# Substitutions in a nanobody against a Methylobacterium oryzae protein

The target was a protein of unassigned function from Methylobacterium oryzae, or possibly one domain of it.

Target sequence: MEFWDRVMQEIFEIIPAGGALTPAEILPELRGVTIRGATLHKEPLNLATLKKKMDVRVSHNRYFEPRDEGRYARKVG

Starting nanobody, numbered sequentially along the chain: QVQLQESGGGLVQAGGSLRLSCAGSGRTFGIISMAWFRQAPGKEREFVSSIFAKSGLAVYRDSVKGRFTIARDNAANAVYLQMNSLKPEDTAVYYCAAKKRLKKDYYWGQGTQVTVSS

Predicted complex (target, then binder):
Amino acid sequence: MEFWDRVMQEIFEIIPAGGALTPAEILPELRGVTIRGATLHKEPLNLATLKKKMDVRVSHNRYFEPRDEGRYARKVG
Amino acid sequence: QVQLQESGGGLVQAGGSLRLSCAGSGRTFGIISMAWFRQAPGKEREFVSSIFAKSGLAVYRDSVKGRFTIARDNAANAVYLQMNSLKPEDTAVYYCAAKKRLKKDYYWGQGTQVTVSS
């Protein structure tokens, strides 16, 4: 599994099933190894890069569905 | 494995309050969040609230924001749900749940009945 797909899977698990979170709420819950790994890939995780990576997955119907107020829910199906 | 025991359910009049408790025991390491879900007869189980172990961030379904408060006692592996301004629509079996890192499914309690009469 590619590094960024492992990150998206971690985020998927962080989001409560049936709930929704913003990138600002997600970022503090990521593991330290995830943050360090993103820096080693020269794309350090901050709010902007996290949102960008998640939006790429949304655009391909993977992992997440957008919700109101900048929140993301788990994609069902 | 982790075991969850809910308590505090009962019958209350609309506008009233209840406090639910959930005690975690057994293999409690690795829990990243604890949550409350509810299920009314004939409906799917739905998310109510969760609280993260690391940050303490509380998350609520929109329909309970401002009325329900989740709190966690990290030392006791316990979670509480203070339910104020209860409505008949809140009537359901309430389930405590725990999410562990790298585990696909939640761990569930047995449920406690909350009934709100008009």

Every structure, and the effect of every substitution, was inferred by computation rather than measured.

## Y106M

We begin in CDR3 with Y106M, which was predicted to be unfavorable for binding. The nanobody's Tyr106 had rested against target Ala17 and hydrogen-bonded to its backbone. Methionine, with neither ring nor hydroxyl, made no lasting contact, suggesting that a flexible hydrophobic chain was not enough for this loop. We kept the starting design as the current lead.

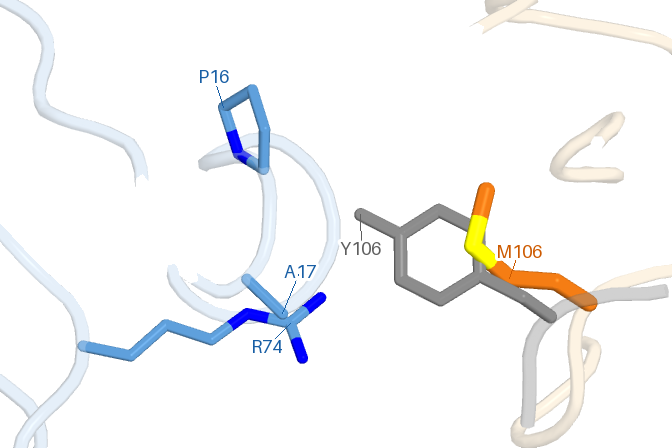
Y106M near target Pro16, Ala17 and Arg74, with the old side chain in gray, the new one in orange and target residues in blue. Each close-up shows one of several predicted models, with close polar atoms joined by dashes; the discussion ignores those that don't recur across predictions.

## S50Y, F52Y, S55L and Y106W

In our computational screen, S50Y, F52Y, S55L and Y106W together were predicted to weaken binding greatly. In the current lead, Ser50 grazed target Pro16, Phe52 lay against target Ile14, Leu21 and Glu29, and Ser55 and Tyr106 hydrogen-bonded to the target. The mutant could not be placed reliably. Every side chain had grown, so crowding was possible, but no single substitution could be blamed.

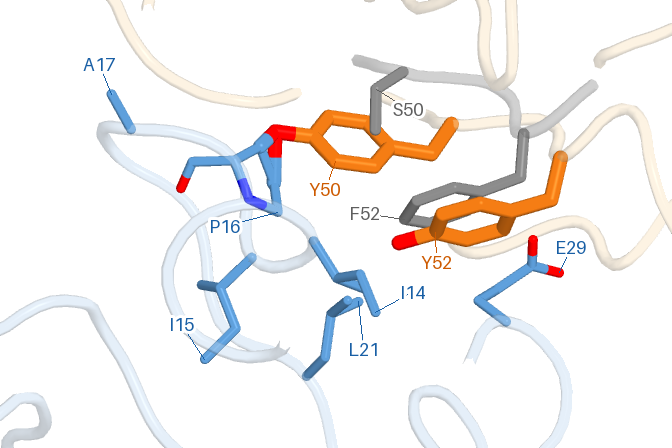
F52Y and S50Y, with target residues including Ile14, Pro16, Leu21 and Glu29.

## K54Y and S55N

All told, the K54Y and S55N mutant was expected to bind far more weakly. In CDR2, Lys54 had hydrogen-bonded to the backbone of target Pro28 and Leu30, and Ser55 to target Glu29. Disturbing these neighboring bonds together may have loosened the loop's hold, although the mutant gave no trustworthy structure in which to check.

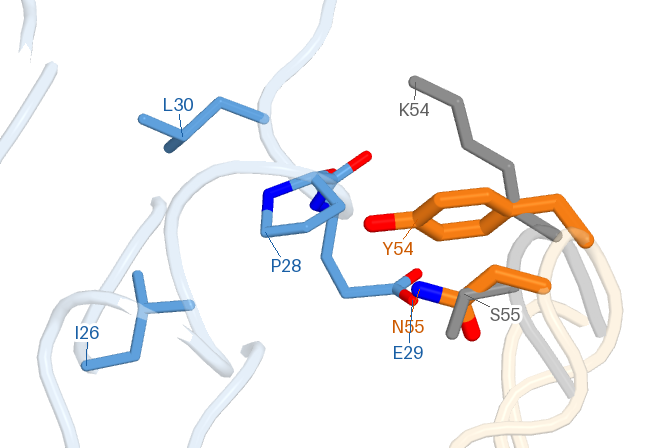
K54Y and S55N near target Pro28, Glu29 and Leu30, with the mutant laid onto the earlier design's pose.

## K54F

When K54F was introduced alone, the predicted complex was weaker. Phenylalanine only brushed target Glu29, and the bonds to the backbone of target Pro28 and Leu30 were gone. Lysine carries a charged donor on a long arm, well suited to exposed carbonyl oxygens, and an aromatic ring probably could not stand in for it.

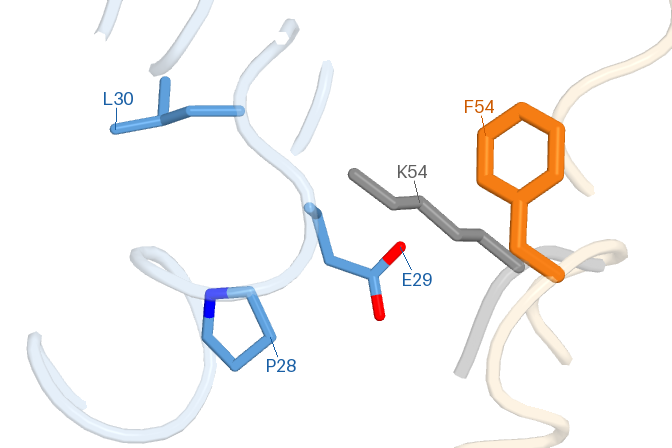
K54F beside target Pro28, Glu29 and Leu30.

## I32F, F52Y, S55A and L57N

For I32F, F52Y, S55A and L57N together, the computed verdict was strongly destabilizing. Alanine removed the hydroxyl that Ser55 had offered target Glu29, and asparagine replaced the leucine lying against target Glu25. Ring bulk was also added at nanobody position 32, which had skimmed target Glu13, and a hydroxyl at position 52. No dependable arrangement emerged, and the effects could not be separated.

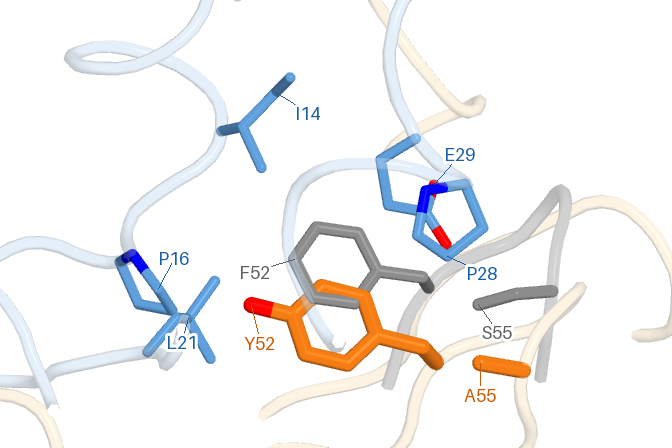
F52Y and S55A, with target Ile14, Pro16, Leu21, Pro28 and Glu29.

## Y106H

Y106H was predicted to be unfavorable for binding. Histidine offered a polar ring, yet it lost tyrosine's hold on target Ala17, perhaps because it was too short. Elsewhere, the nanobody's Phe47 reached Ala17, its Val59 met target Pro16 and its Arg101 bonded to the backbone of target Glu29, while its Lys99 left target Glu13. Those gains evidently did not compensate, and the starting design remained the current lead.

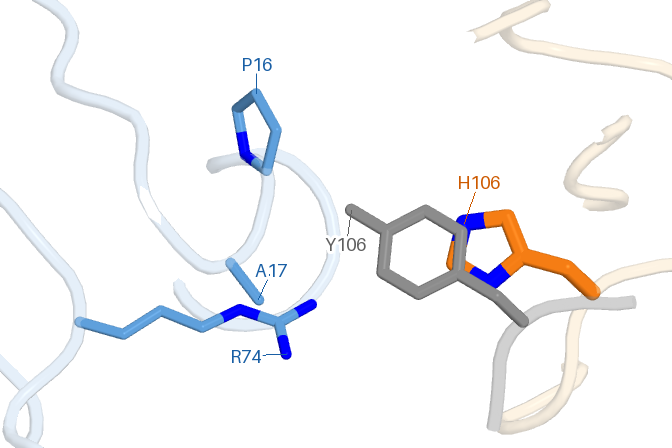
Y106H near target Pro16, Ala17 and Arg74.

## K99T

Our screen predicted that K99T would weaken binding. Lys99, in CDR3, had leaned on target Glu13 but also sat near the like charge of target Arg74. Threonine removed that potential repulsion and made no persistent contact of its own. Losing touch with Glu13 apparently cost more than the relief was worth.

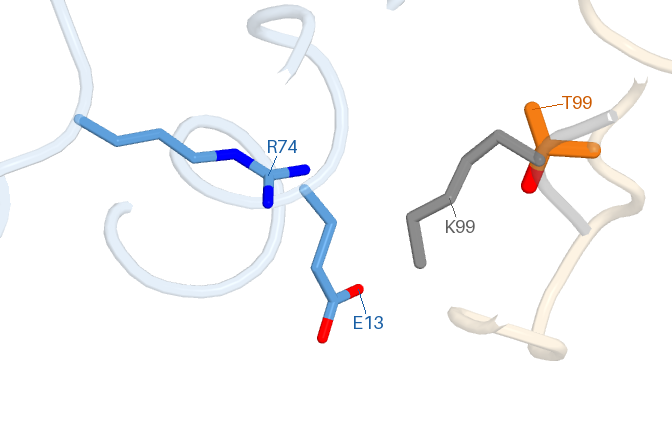
K99T with target Glu13 and Arg74.

## S55T and K104T

Taken together, S55T and K104T gave a mutant expected to bind more strongly. The nanobody's Thr55 preserved serine's hydrogen bond to target Glu29. Its Thr104 bonded to target Glu13, where lysine had made no stable contact, and a short hydroxyl-bearing side chain is a natural partner for a carboxylate.

The nanobody's Phe52 also gained contact with target Pro16, although its Val59 left target Leu21 and its Asp62 lost a salt bridge to target Arg71. Neither threonine was tested alone, and both went forward in the new lead.

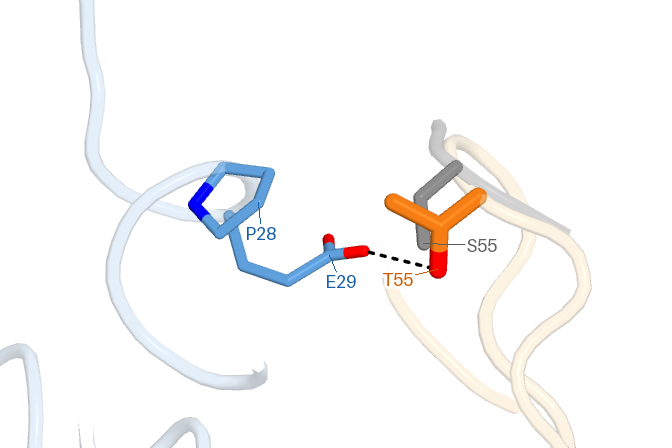
S55T beside target Pro28 and Glu29.

## K99R and Y106R

With K99R and Y106R introduced, the modelled complex was much weaker. Position 99 of the nanobody kept a positive charge where it had been close to target Arg74, and position 106 traded the tyrosine bonded to target Ala17 for another positive charge. Repulsion or loss of the tyrosine could have contributed, but the mutant's placement was too uncertain to tell. Neither substitution was kept.

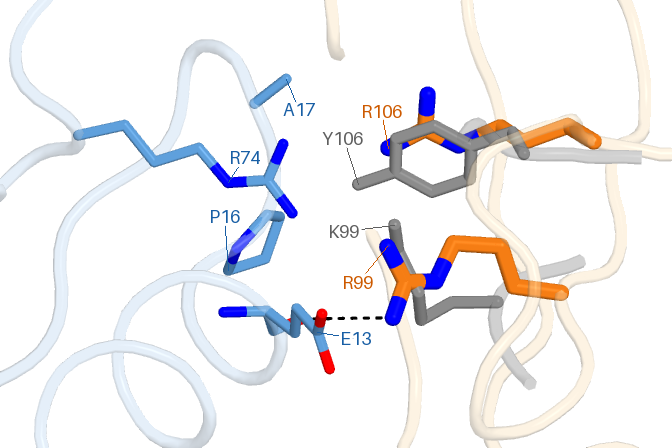
K99R and Y106R with target Glu13, Pro16, Ala17 and Arg74.

## F52Y

The computed verdict on F52Y alone was stabilizing. Phenylalanine had touched target Ile14, Pro16, Leu21 and Glu29. Tyrosine stayed against Ile14 and Glu29 and added a hydrogen bond to the Ile14 backbone, so its hydroxyl probably satisfied a polar group beside a hydrophobic patch.

Around it, the nanobody's Thr55 settled against Glu29, its Val59 returned to Leu21 and its Asp62 regained the salt bridge to target Arg71, while its Ser50 eased away from Pro16. This mutant became the current lead. Notice that F52Y had appeared in two poorly scoring combinations, where its companions or the earlier background may have masked its value.

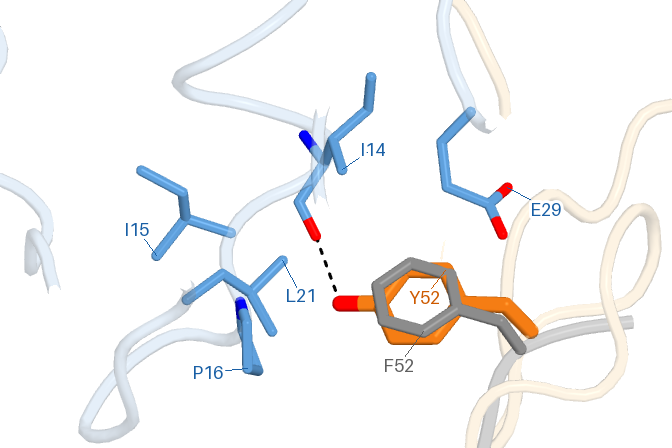
F52Y with target Ile14, Ile15, Pro16, Leu21 and Glu29.

## Y52K and L102R

The pair Y52K and L102R was predicted to be highly unfavorable, and the nanobody adopted a different pose. Its Lys52 lay against target Pro28 and bonded to that backbone, abandoning tyrosine's place at target Ile14. Its Arg102 lacked the backbone hydrogen bond that Leu102 had made to target Glu13. Either loss might have prompted the shift, and the current lead stood.

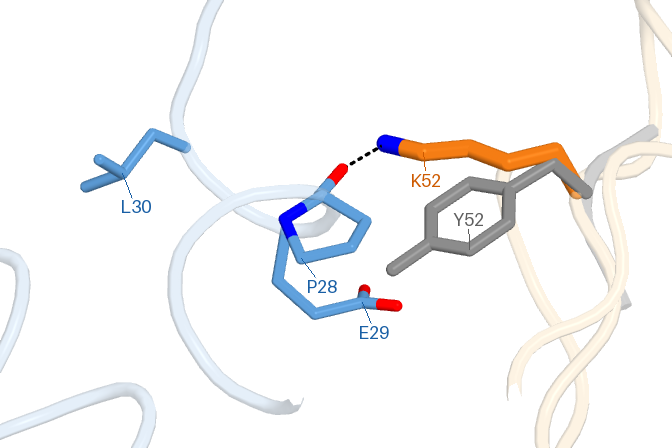
Y52K near target Pro28, Glu29 and Leu30, with the old binder laid onto the new pose.

## Y52N and R101T

In the screen, Y52N with R101T was predicted to weaken binding sharply, leaving no credible docked structure. Asparagine lacked the ring that Tyr52 had set against target Ile14 and Glu29. Threonine could not reproduce the salt bridge from Arg101 to target Glu10, though it removed a positive charge near target Arg31. Both CDR2 and CDR3 thus gave up a likely anchor, in unknown proportions.

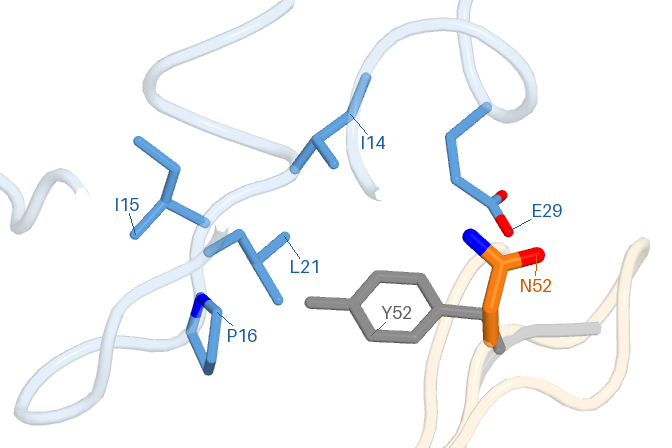
Y52N near target Ile14, Pro16, Leu21 and Glu29, with the mutant laid onto the earlier design's pose.

## L57P

On balance, the L57P mutant was expected to bind far more weakly. The nanobody's Leu57 had rested on target Glu25, in a helix. Proline shortens the side chain, restricts the backbone and removes its amide hydrogen, so it may have distorted CDR2 as well as losing that contact. The mutant could not be positioned well enough to confirm this.

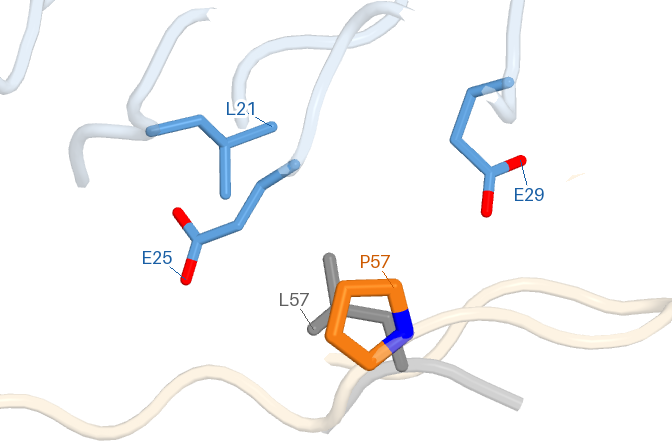
L57P near target Leu21, Glu25 and Glu29, with the mutant laid onto the earlier design's pose.

## S50Q

When S50Q was introduced, the predicted complex was weaker. Glutamine pressed against target Pro16, which serine had only grazed, but the nanobody's Arg101 lost its salt bridge to target Glu10. The larger side chain may have nudged the partners out of register, buying local contact at the expense of a distant one. We kept serine.

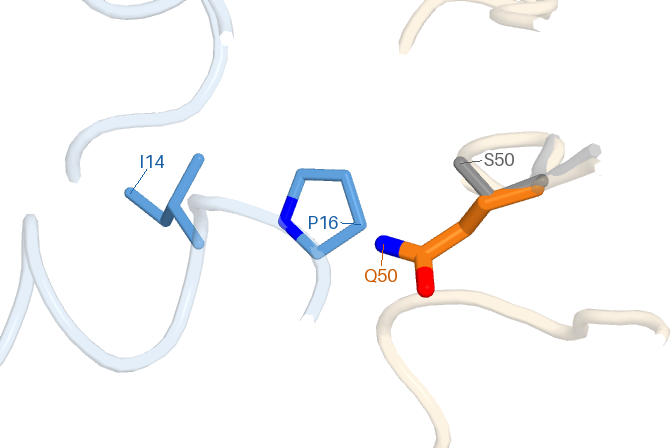
S50Q with target Ile14 and Pro16.

## K103R

For K103R, the computed verdict was essentially neutral. Lysine and arginine alike made only glancing contact with target Glu13, as one might expect of a conservative exchange at the interface's edge. The nanobody's Thr104 gained contact with target Phe12 without a clear benefit, and the current lead was unchanged.

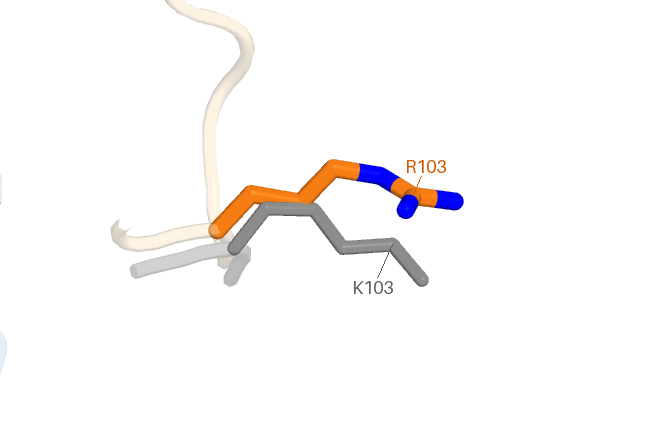
K103R, with no target residue close enough to be drawn.

## I31L, K99N, L102G and K103R

Together, I31L, K99N, L102G and K103R were predicted to be favorable for binding. The nanobody's Asn99 hydrogen-bonded to the backbone of target Glu13 and removed the positive charge near target Arg74. Unlike threonine earlier, it shed the charge while staying engaged, a plausible source of the gain.

The nanobody's Gly102 kept the backbone bond to Glu13, which needed no leucine side chain. Its Leu31 stayed clear of the target, and Arg103 remained peripheral. Nearby, its Ile32 closed onto Glu13, while its Thr104 met target Phe12 and bonded through its backbone to Arg74. No substitution could take sole credit, and all four were carried forward.

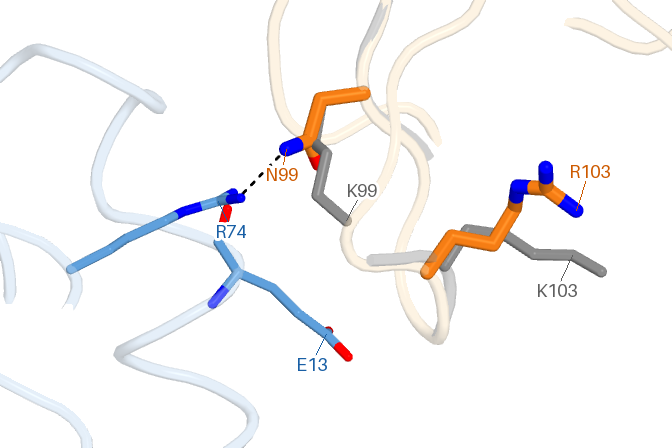
K99N and K103R with target Glu13 and Arg74.

## The resulting design

That mutant was the best overall, carrying I31L, F52Y, S55T, K99N, L102G, K103R and K104T. Its interface was modelled with confidence, and its predicted binding was far better than the starting design's.

Final sequence: QVQLQESGGGLVQAGGSLRLSCAGSGRTFGLISMAWFRQAPGKEREFVSSIYAKTGLAVYRDSVKGRFTIARDNAANAVYLQMNSLKPEDTAVYYCAANKRGRTDYYWGQGTQVTVSS

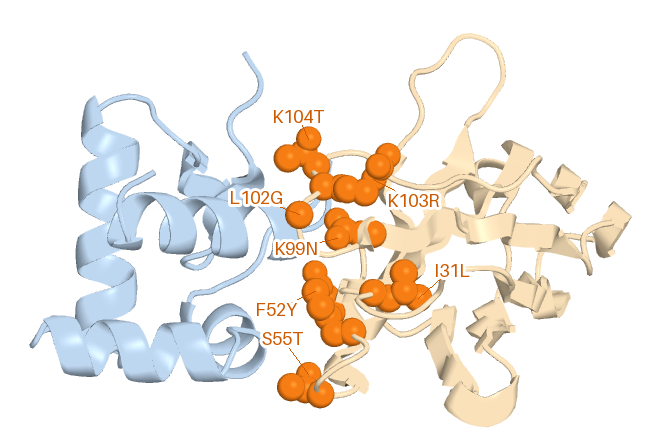
The whole final complex, with the target in pale blue, the binder in pale orange and side chains that differ from the start as orange spheres.

## What this target wants from a binder

The predictions favored side chains able to bond to the target's backbone. On the nanobody, that meant Tyr52 at target Ile14, Lys54 at target Pro28 and Leu30, and Tyr106 at target Ala17, each supported by a single-substitution comparison. Asn99 at target Glu13 fitted the same theme, though it arrived with other changes.

The favored design also kept a small hydroxyl-bearing residue at position 55 for target Glu29, and threonine at 104 beside target Phe12 and Arg74. Its Arg101 and Asp62 formed salt bridges with target Glu10 and Arg71, respectively. Hydrophobic support came from its Ile32 at target Glu13 and Ile14, Phe37 and Phe47 along the target's Pro16 to Gly19 loop, Leu57 at target Glu25 and Val59 at target Leu21.

The predictions argued against proline at nanobody position 57, glutamine in place of the small Ser50, phenylalanine at 54, and methionine or histidine at 106. They also discouraged removing the charge at 99 without preserving a contact to target Glu13. Finally, every mutant that altered several CDR2 residues at once fared much worse, so they favored changing that loop one conservative substitution at a time.